# Sequence variants of a minibinder against a DUF2845 protein

The target is a DUF2845 domain-containing protein from Pseudomonadaceae.

Target sequence: MKPRQLLPIVLLCPLLAQASLRCGQSLVEEGDSVEQVLAACGAPAERKINPPALRNNNVPKFNAAETQFWTYAPENGASRHLRFIDGKLVEIRVER

Starting binder sequence: PSAEEILYEAIYEALMAIQIKASILISRMGLSEEEKDEIRDIVTKELDKILEKIHEEGLKIINQ

In silico complex, binder last:
């Protein structure tokens, strides 16, 4: 019985690796706050903020939570697009 | 703040944390942007249904 031979199979799990964004010397990751990303990457070229909406009884809905969409100008032909929900980075997308 | 308001806020924050974690996981899927948006909409609508149900049931208790 050779239980040590199972280790190579575990190394294949990184295919679900976390997305991250490098900004100069800094690295930002999904889950980081708007403030952390701003400090690390600076102001984006475009920023769209959809403020939260309240119902008539002042109960907010989830689909009305604050969202932000940031676009950084192209570097080497690639634009970076960030999505935030309730002030937390949830998506990093690179578009050429 | 009343006990009911504190509980409602805690439930809202818990459901929001679920939404954020789900959105991160969806962003990592090897799917088209359209497919990811469809899944995001489903998650958001289901969480919104849960919160609305809790609010409605809370109103019934208060009005008893």
């Amino acid at each position: 019985m050779k239980p040590r031979q199972l280790l190579p199979i575990v190394l294949l799990c990184p295919l679900l690796a976390q997305a991250s964004l490098r900004c100069g010397q800094s690295l930002v990751e999904e889950g980081d706050s708007v403030e952390q990303v701003l400090a690390a990457c600076g102001a984006p070229a475009e920023r769209k903020i959809n403020p939260p909406a309240l119902r008539n009884n002042n109960v907010p809905k989830f689909n009305a939570a604050e969202t932000q969409f940031w676009t950084y100008a192209p570097e080497n032909g690639a634009s970076r697009h960030l999505r935030f929900i309730d002030g937390k980075l949830v998506e990093i997308r690179v578009e050429r | 703040p009343s006990a009911e308001e504190i509980l409602y806020e805690a439930i809202y924050e818990a459901l929001m944390a679920i939404q954020i974690k789900a959105s991160i996981l969806i962003s990592r899927m090897g799917l088209s942007e359209e497919e990811k948006d469809e899944i995001r909409d489903i998650v958001t609508k289901e969480l919104d249904k849960i919160l609305e149900k809790i609010h409605e049931e809370g109103l019934k208790i208060i009005n008893q």

All structures are predictions, and every effect on binding is computed from them rather than measured.

1. The first step applies M16I+S27K to the starting design, the initial baseline. In helix 1, M16 rests against target F62 and D86, while S27 touches target E91 and hydrogen-bonds to E30 and the V90 backbone. Predicted binding is weaker, so the baseline stands. The variant cannot be placed reliably on the target, leaving the cause unresolved.

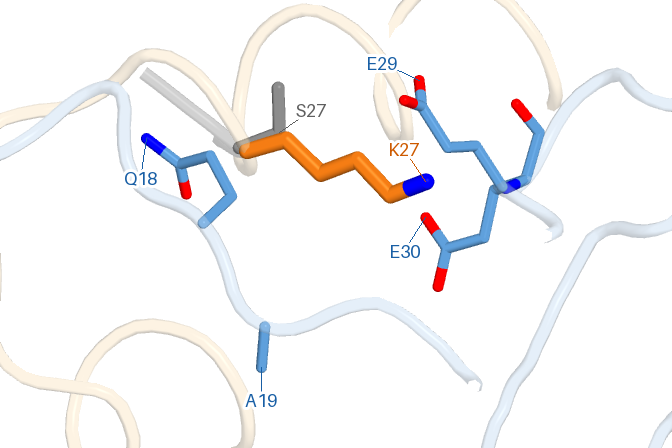
S27K near target Q18, A19, E29 and E30, with the old binder superposed on the new pose (old side chain gray, new orange, target residues blue). Only one of the repeated predictions is pictured each time, with dashes for its possible hydrogen bonds; some don't hold up in repeat predictions, and the text doesn't count them.

2. Y12F+D37E alters a tyrosine lying against target P60 and F62 and a helix 2 aspartate paired with target R83. Predicted affinity is essentially unchanged, and neither mutation is kept. F12 retains only the F62 contact and E37 preserves the salt bridge, suggesting that the ring and the charge supply most of what these positions offer.

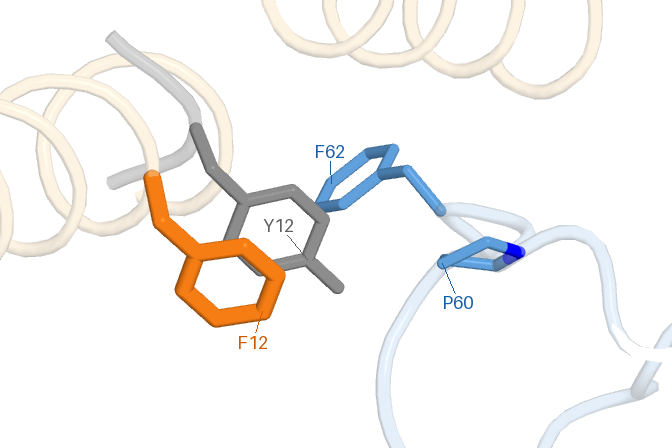
Y12F beside target P60 and F62.

3. I20Y replaces a helix 1 isoleucine that touches target K88. The mutation is predicted to diminish binding and is dropped. No dependable binding geometry emerges, so crowding by the larger ring is only a conjecture.

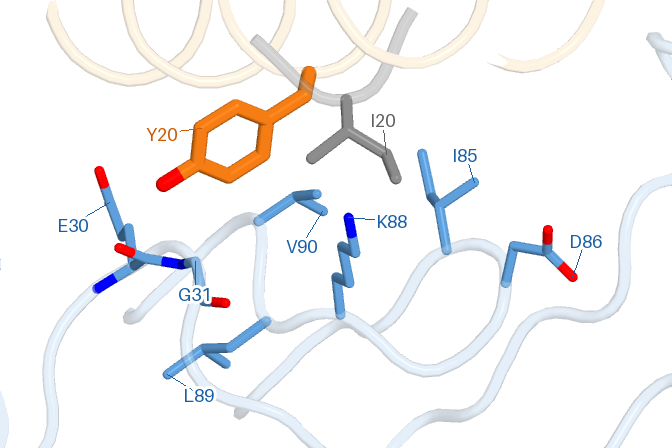
I20Y with target residues including I85, K88 and V90.

4. Q19L+L51Y changes one residue in each helix, both in contact with target F62. The modelled interface improves greatly, and this variant becomes the baseline. Both new residues still meet F62, and Y51 also reaches target V59. Leucine probably suits the phenyl ring better than a polar amide, while tyrosine covers more of the target loop, but this step does not separate their contributions.

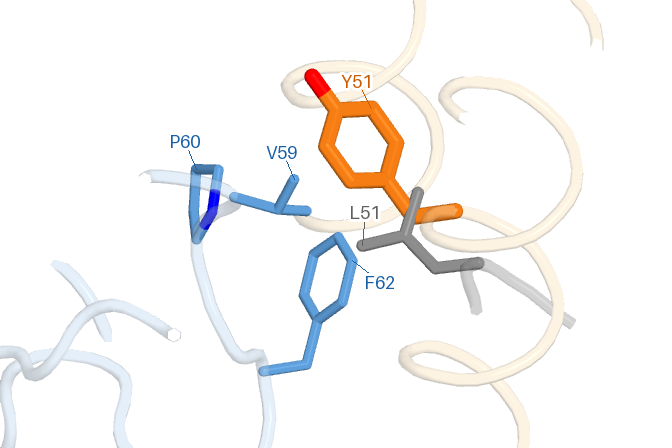
L51Y beside target V59, P60 and F62.

5. D48N+Y51N follows in helix 2. D48 touches target K61 and F62 and hydrogen-bonds to the F62 and N63 backbone; Y51 covers target V59 and F62. Predicted affinity falls, and the pair is discarded. N48 exchanges the N63 backbone bond for one to its side chain, while N51 bonds to the target P60 backbone but loses V59. The new polar contacts apparently cannot replace the ring, the charge, or both.

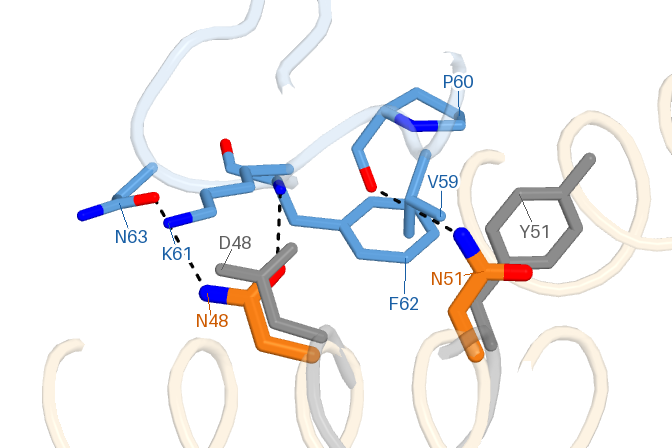
D48N+Y51N along target residues V59 to N63.

6. Y12I substitutes isoleucine for the helix 1 ring next to target P60 and F62. The variant is predicted to bind worse and is set aside. I12 touches only target V59; elsewhere, binder L19 gains target I85 and D48 loses target K61. Since phenylalanine is tolerated in step 2, an aromatic ring reaching F62 seems to be what matters.

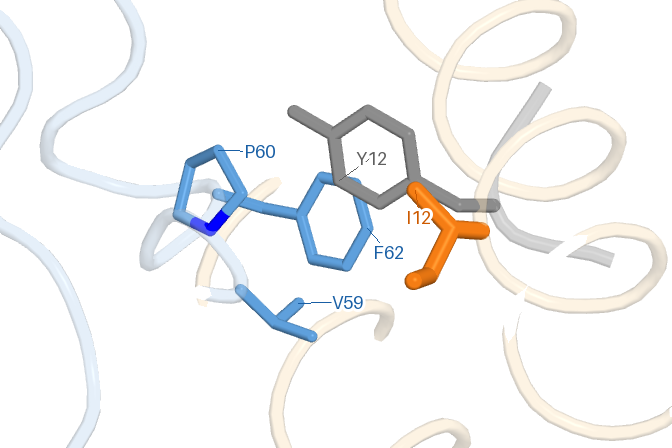
Y12I near target V59, P60 and F62.

7. D48P replaces the aspartate that contacts target K61, F62 and N63. The modelled interface deteriorates, so D48 stays. P48 merely touches N63, and binder T44 loses target F62 and N63, although K36 gains a salt bridge to target E91. Proline cannot reproduce the carboxylate's hydrogen bonds and may also distort helix 2.

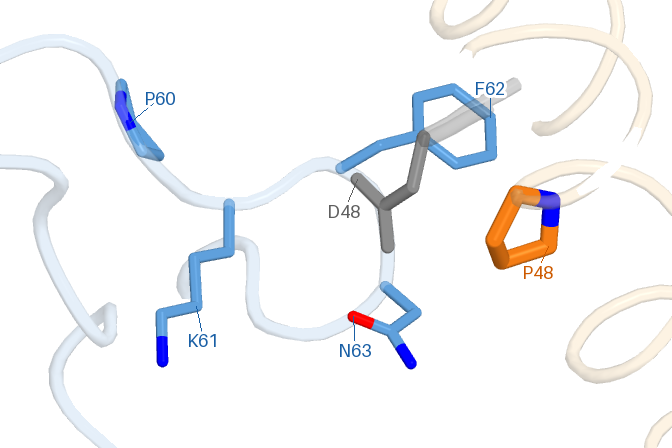
D48P alongside target residues P60 to N63.

8. L15V shortens a helix 1 side chain that sits against target F62. Predicted binding is much weaker, and leucine is retained. V15 still meets F62, and only the contact between binder D48 and target K61 disappears, which hardly explains so large an effect. Valine's shorter reach or lower helix propensity may contribute.

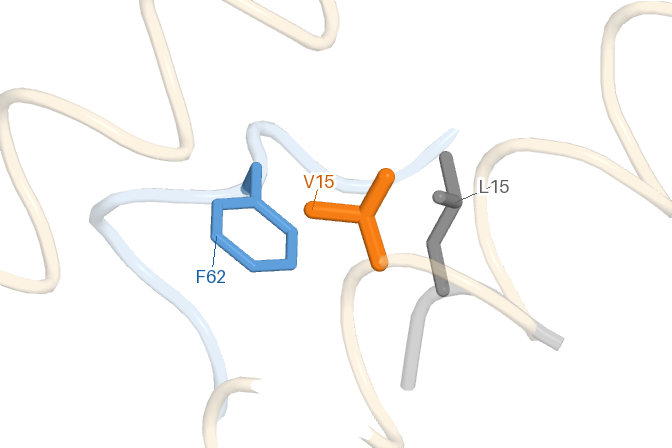
L15V next to target F62.

9. E52D removes one methylene from the helix 2 acid paired with target R55. This mutation is predicted to boost binding and joins the baseline. The salt bridge persists, so the gain may come from a shorter, less flexible side chain holding the arginine in a better position.

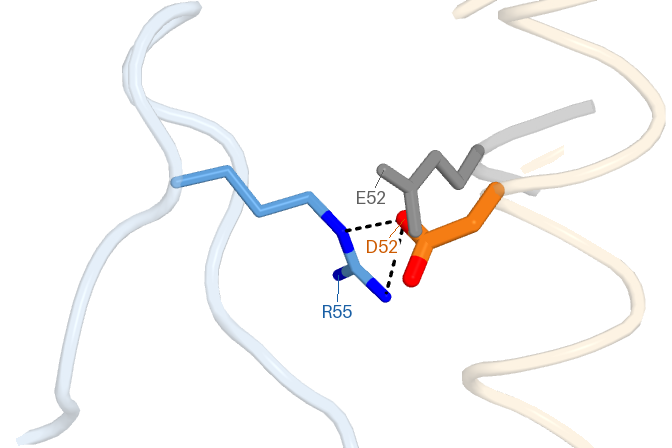
E52D with target R55.

10. Y51G removes a side chain that now lies against target R55, V59 and F62 and hydrogen-bonds to N57. Predicted affinity falls sharply, and the baseline is unchanged. G51 makes no lasting contact and, among other shifts, binder D48 loses a salt bridge to R55. The tyrosine probably ties several target loop residues together, and glycine may also loosen the helix.

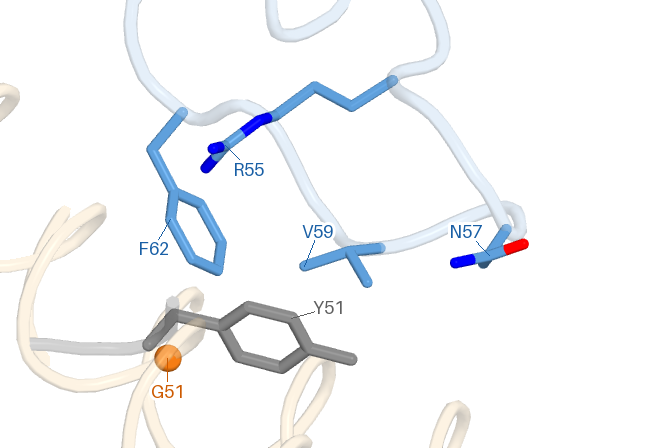
Y51G amid target R55, N57, V59 and F62.

11. I24L+L47V alters two aliphatic residues: I24 in helix 1 touches target E30 and V90, and L47 in helix 2 touches target F62. The variant is predicted to bind far worse and is not kept. Its placement is too uncertain for contacts to be read. Side-chain shape may matter at either site, since both remain hydrophobic.

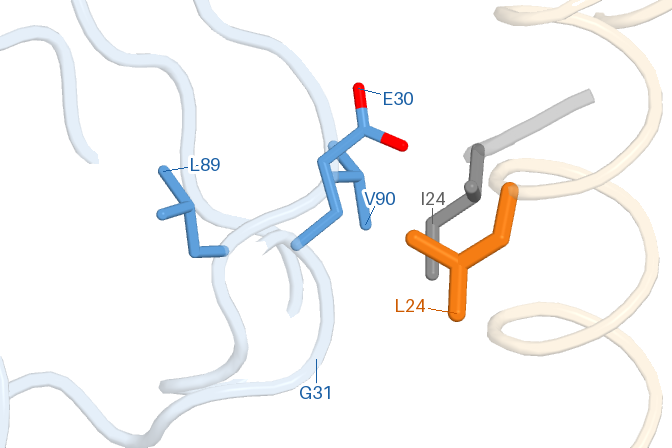
I24L near target E30, G31, L89 and V90.

12. I24A+H55Y changes the same isoleucine, against target E30 and V90, and a helix 2 histidine that grazes target N57. Predicted binding is weaker, and both mutations are dropped. A24 keeps E30 but loses V90, while binder Y55 remains as peripheral as the histidine. Lost hydrophobic packing on V90 is a plausible cause, though neither mutation is tested alone.

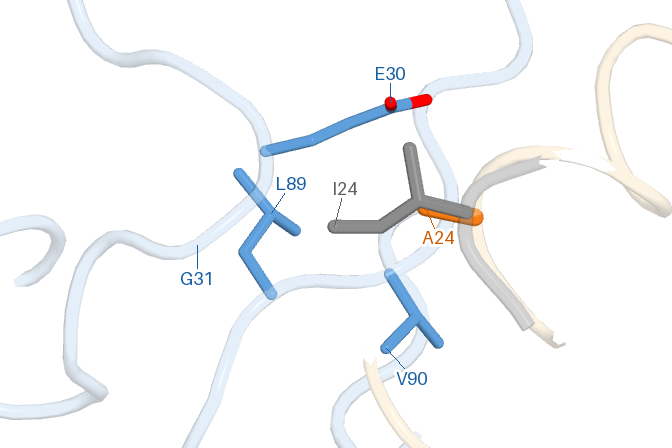
I24A with target E30, G31, L89 and V90.

13. D52Y puts an aromatic ring in place of the aspartate paired with target R55. The modelled interface deteriorates markedly, so D52 remains. Y52 rests against R55 without a salt bridge, and binder Y12, I20 and D48 lose target V59, V90 and K61, respectively. New contacts, including binder D37 with target R83, apparently fail to offset the missing charge.

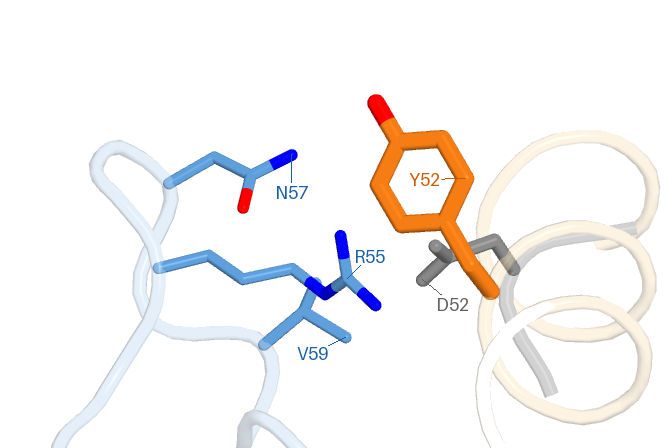
D52Y near target R55, N57 and V59.

14. D52Q exchanges that same partner of target R55 for a neutral amide. It is predicted to diminish binding greatly and is rejected. Q52 only brushes R55, and the same neighbouring contacts disappear as in step 13. With both acids outperforming both neutral residues, negative charge seems the main requirement here.

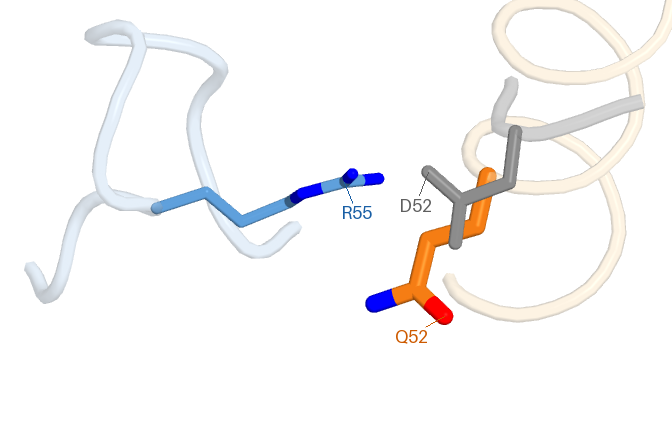
D52Q beside target R55.

15. Y8S+T44G trims both helices. Y8 has no persistent target contact in the baseline, whereas T44 touches target F62 and N63 and hydrogen-bonds to the latter. Predicted affinity rises, and both mutations enter the baseline. S8 skims target N57 and V59, and G44 scarcely reaches F62 and N63. Elsewhere, binder Y12 gains a hydrogen bond to target D86, K36 a salt bridge to target E91, and R40 packing against target R83. Less bulk may let the helices settle more favorably, though neither mutation can be credited alone.

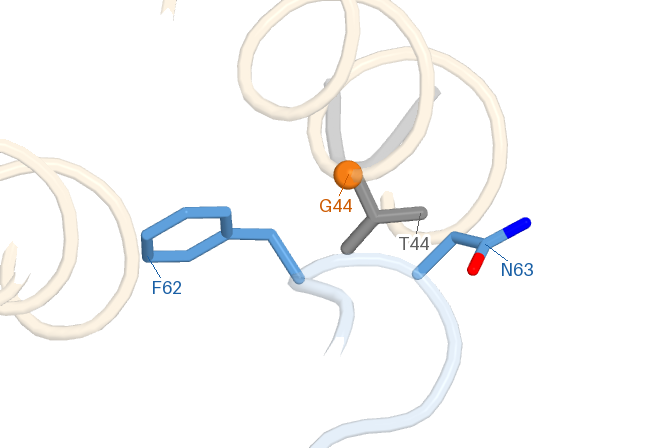
T44G beside target F62 and N63.

16. R28T replaces the helix 1 arginine that forms a salt bridge with target E30. Predicted binding is about the same, and the baseline keeps R28. T28 has no stable partner, but binder S27 gains a hydrogen bond to E30, which may compensate.

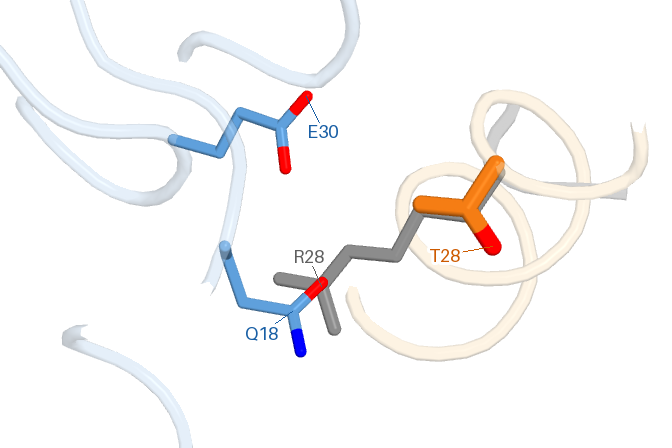
R28T near target Q18 and E30.

17. K45H+Y51L changes a helix 2 lysine touching target N63 and the tyrosine spanning target R55, N57, V59 and F62. The variant is predicted to bind much worse and is discarded. H45 hardly reaches N63, L51 keeps only F62, and binder Y12 loses its bond to target D86. Step 10 makes loss of the tyrosine a likely cause, although K45H may contribute.

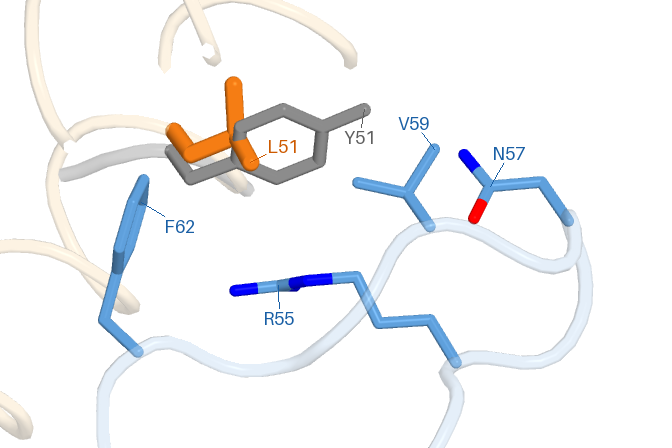
Y51L with target R55, N57, V59 and F62.

The best design overall comes from step 15. It carries Y8S+Q19L+T44G+L51Y+E52D and is predicted to bind far better than the start.

Final binder sequence: PSAEEILSEAIYEALMAILIKASILISRMGLSEEEKDEIRDIVGKELDKIYDKIHEEGLKIINQ

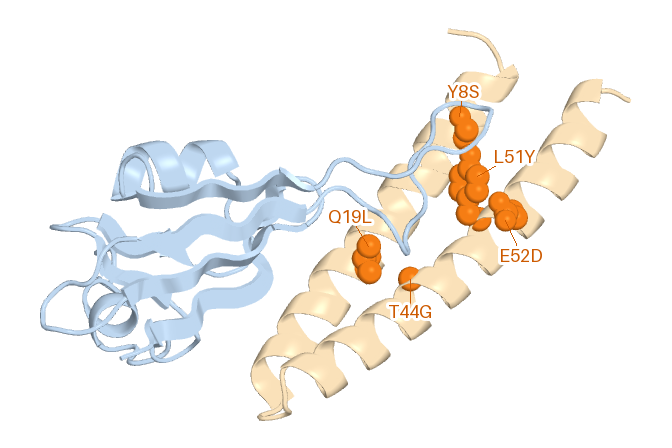
The final complex, with the target pale blue, the binder pale orange and side chains that differ from the start as orange spheres.

The predictions favor a binder that surrounds target F62 with hydrophobic side chains from both helices, here Y12, L15, M16, L19, L47 and Y51. Position 12 prefers an aromatic ring, 15 prefers leucine to valine, and 51 prefers a tyrosine that also reaches target R55, N57 and V59. Two aspartates flank this cluster: D48 bonds to the target loop backbone, and D52 pairs with target R55. On the target's strands, binder I20 and I24 cover K88 and V90, while charged helix 2 residues meet R83 and E91.

Small residues at binder positions 8 and 44 are favored as a pair, and the R28 salt bridge appears dispensable. The predictions argue against removing the rings at 12 or 51, neutralizing 52, or placing proline at 48 or tyrosine at 20. Substitutions at 16, 24, 27, 45 and 47 also warrant caution, though the evidence there comes only from paired mutations.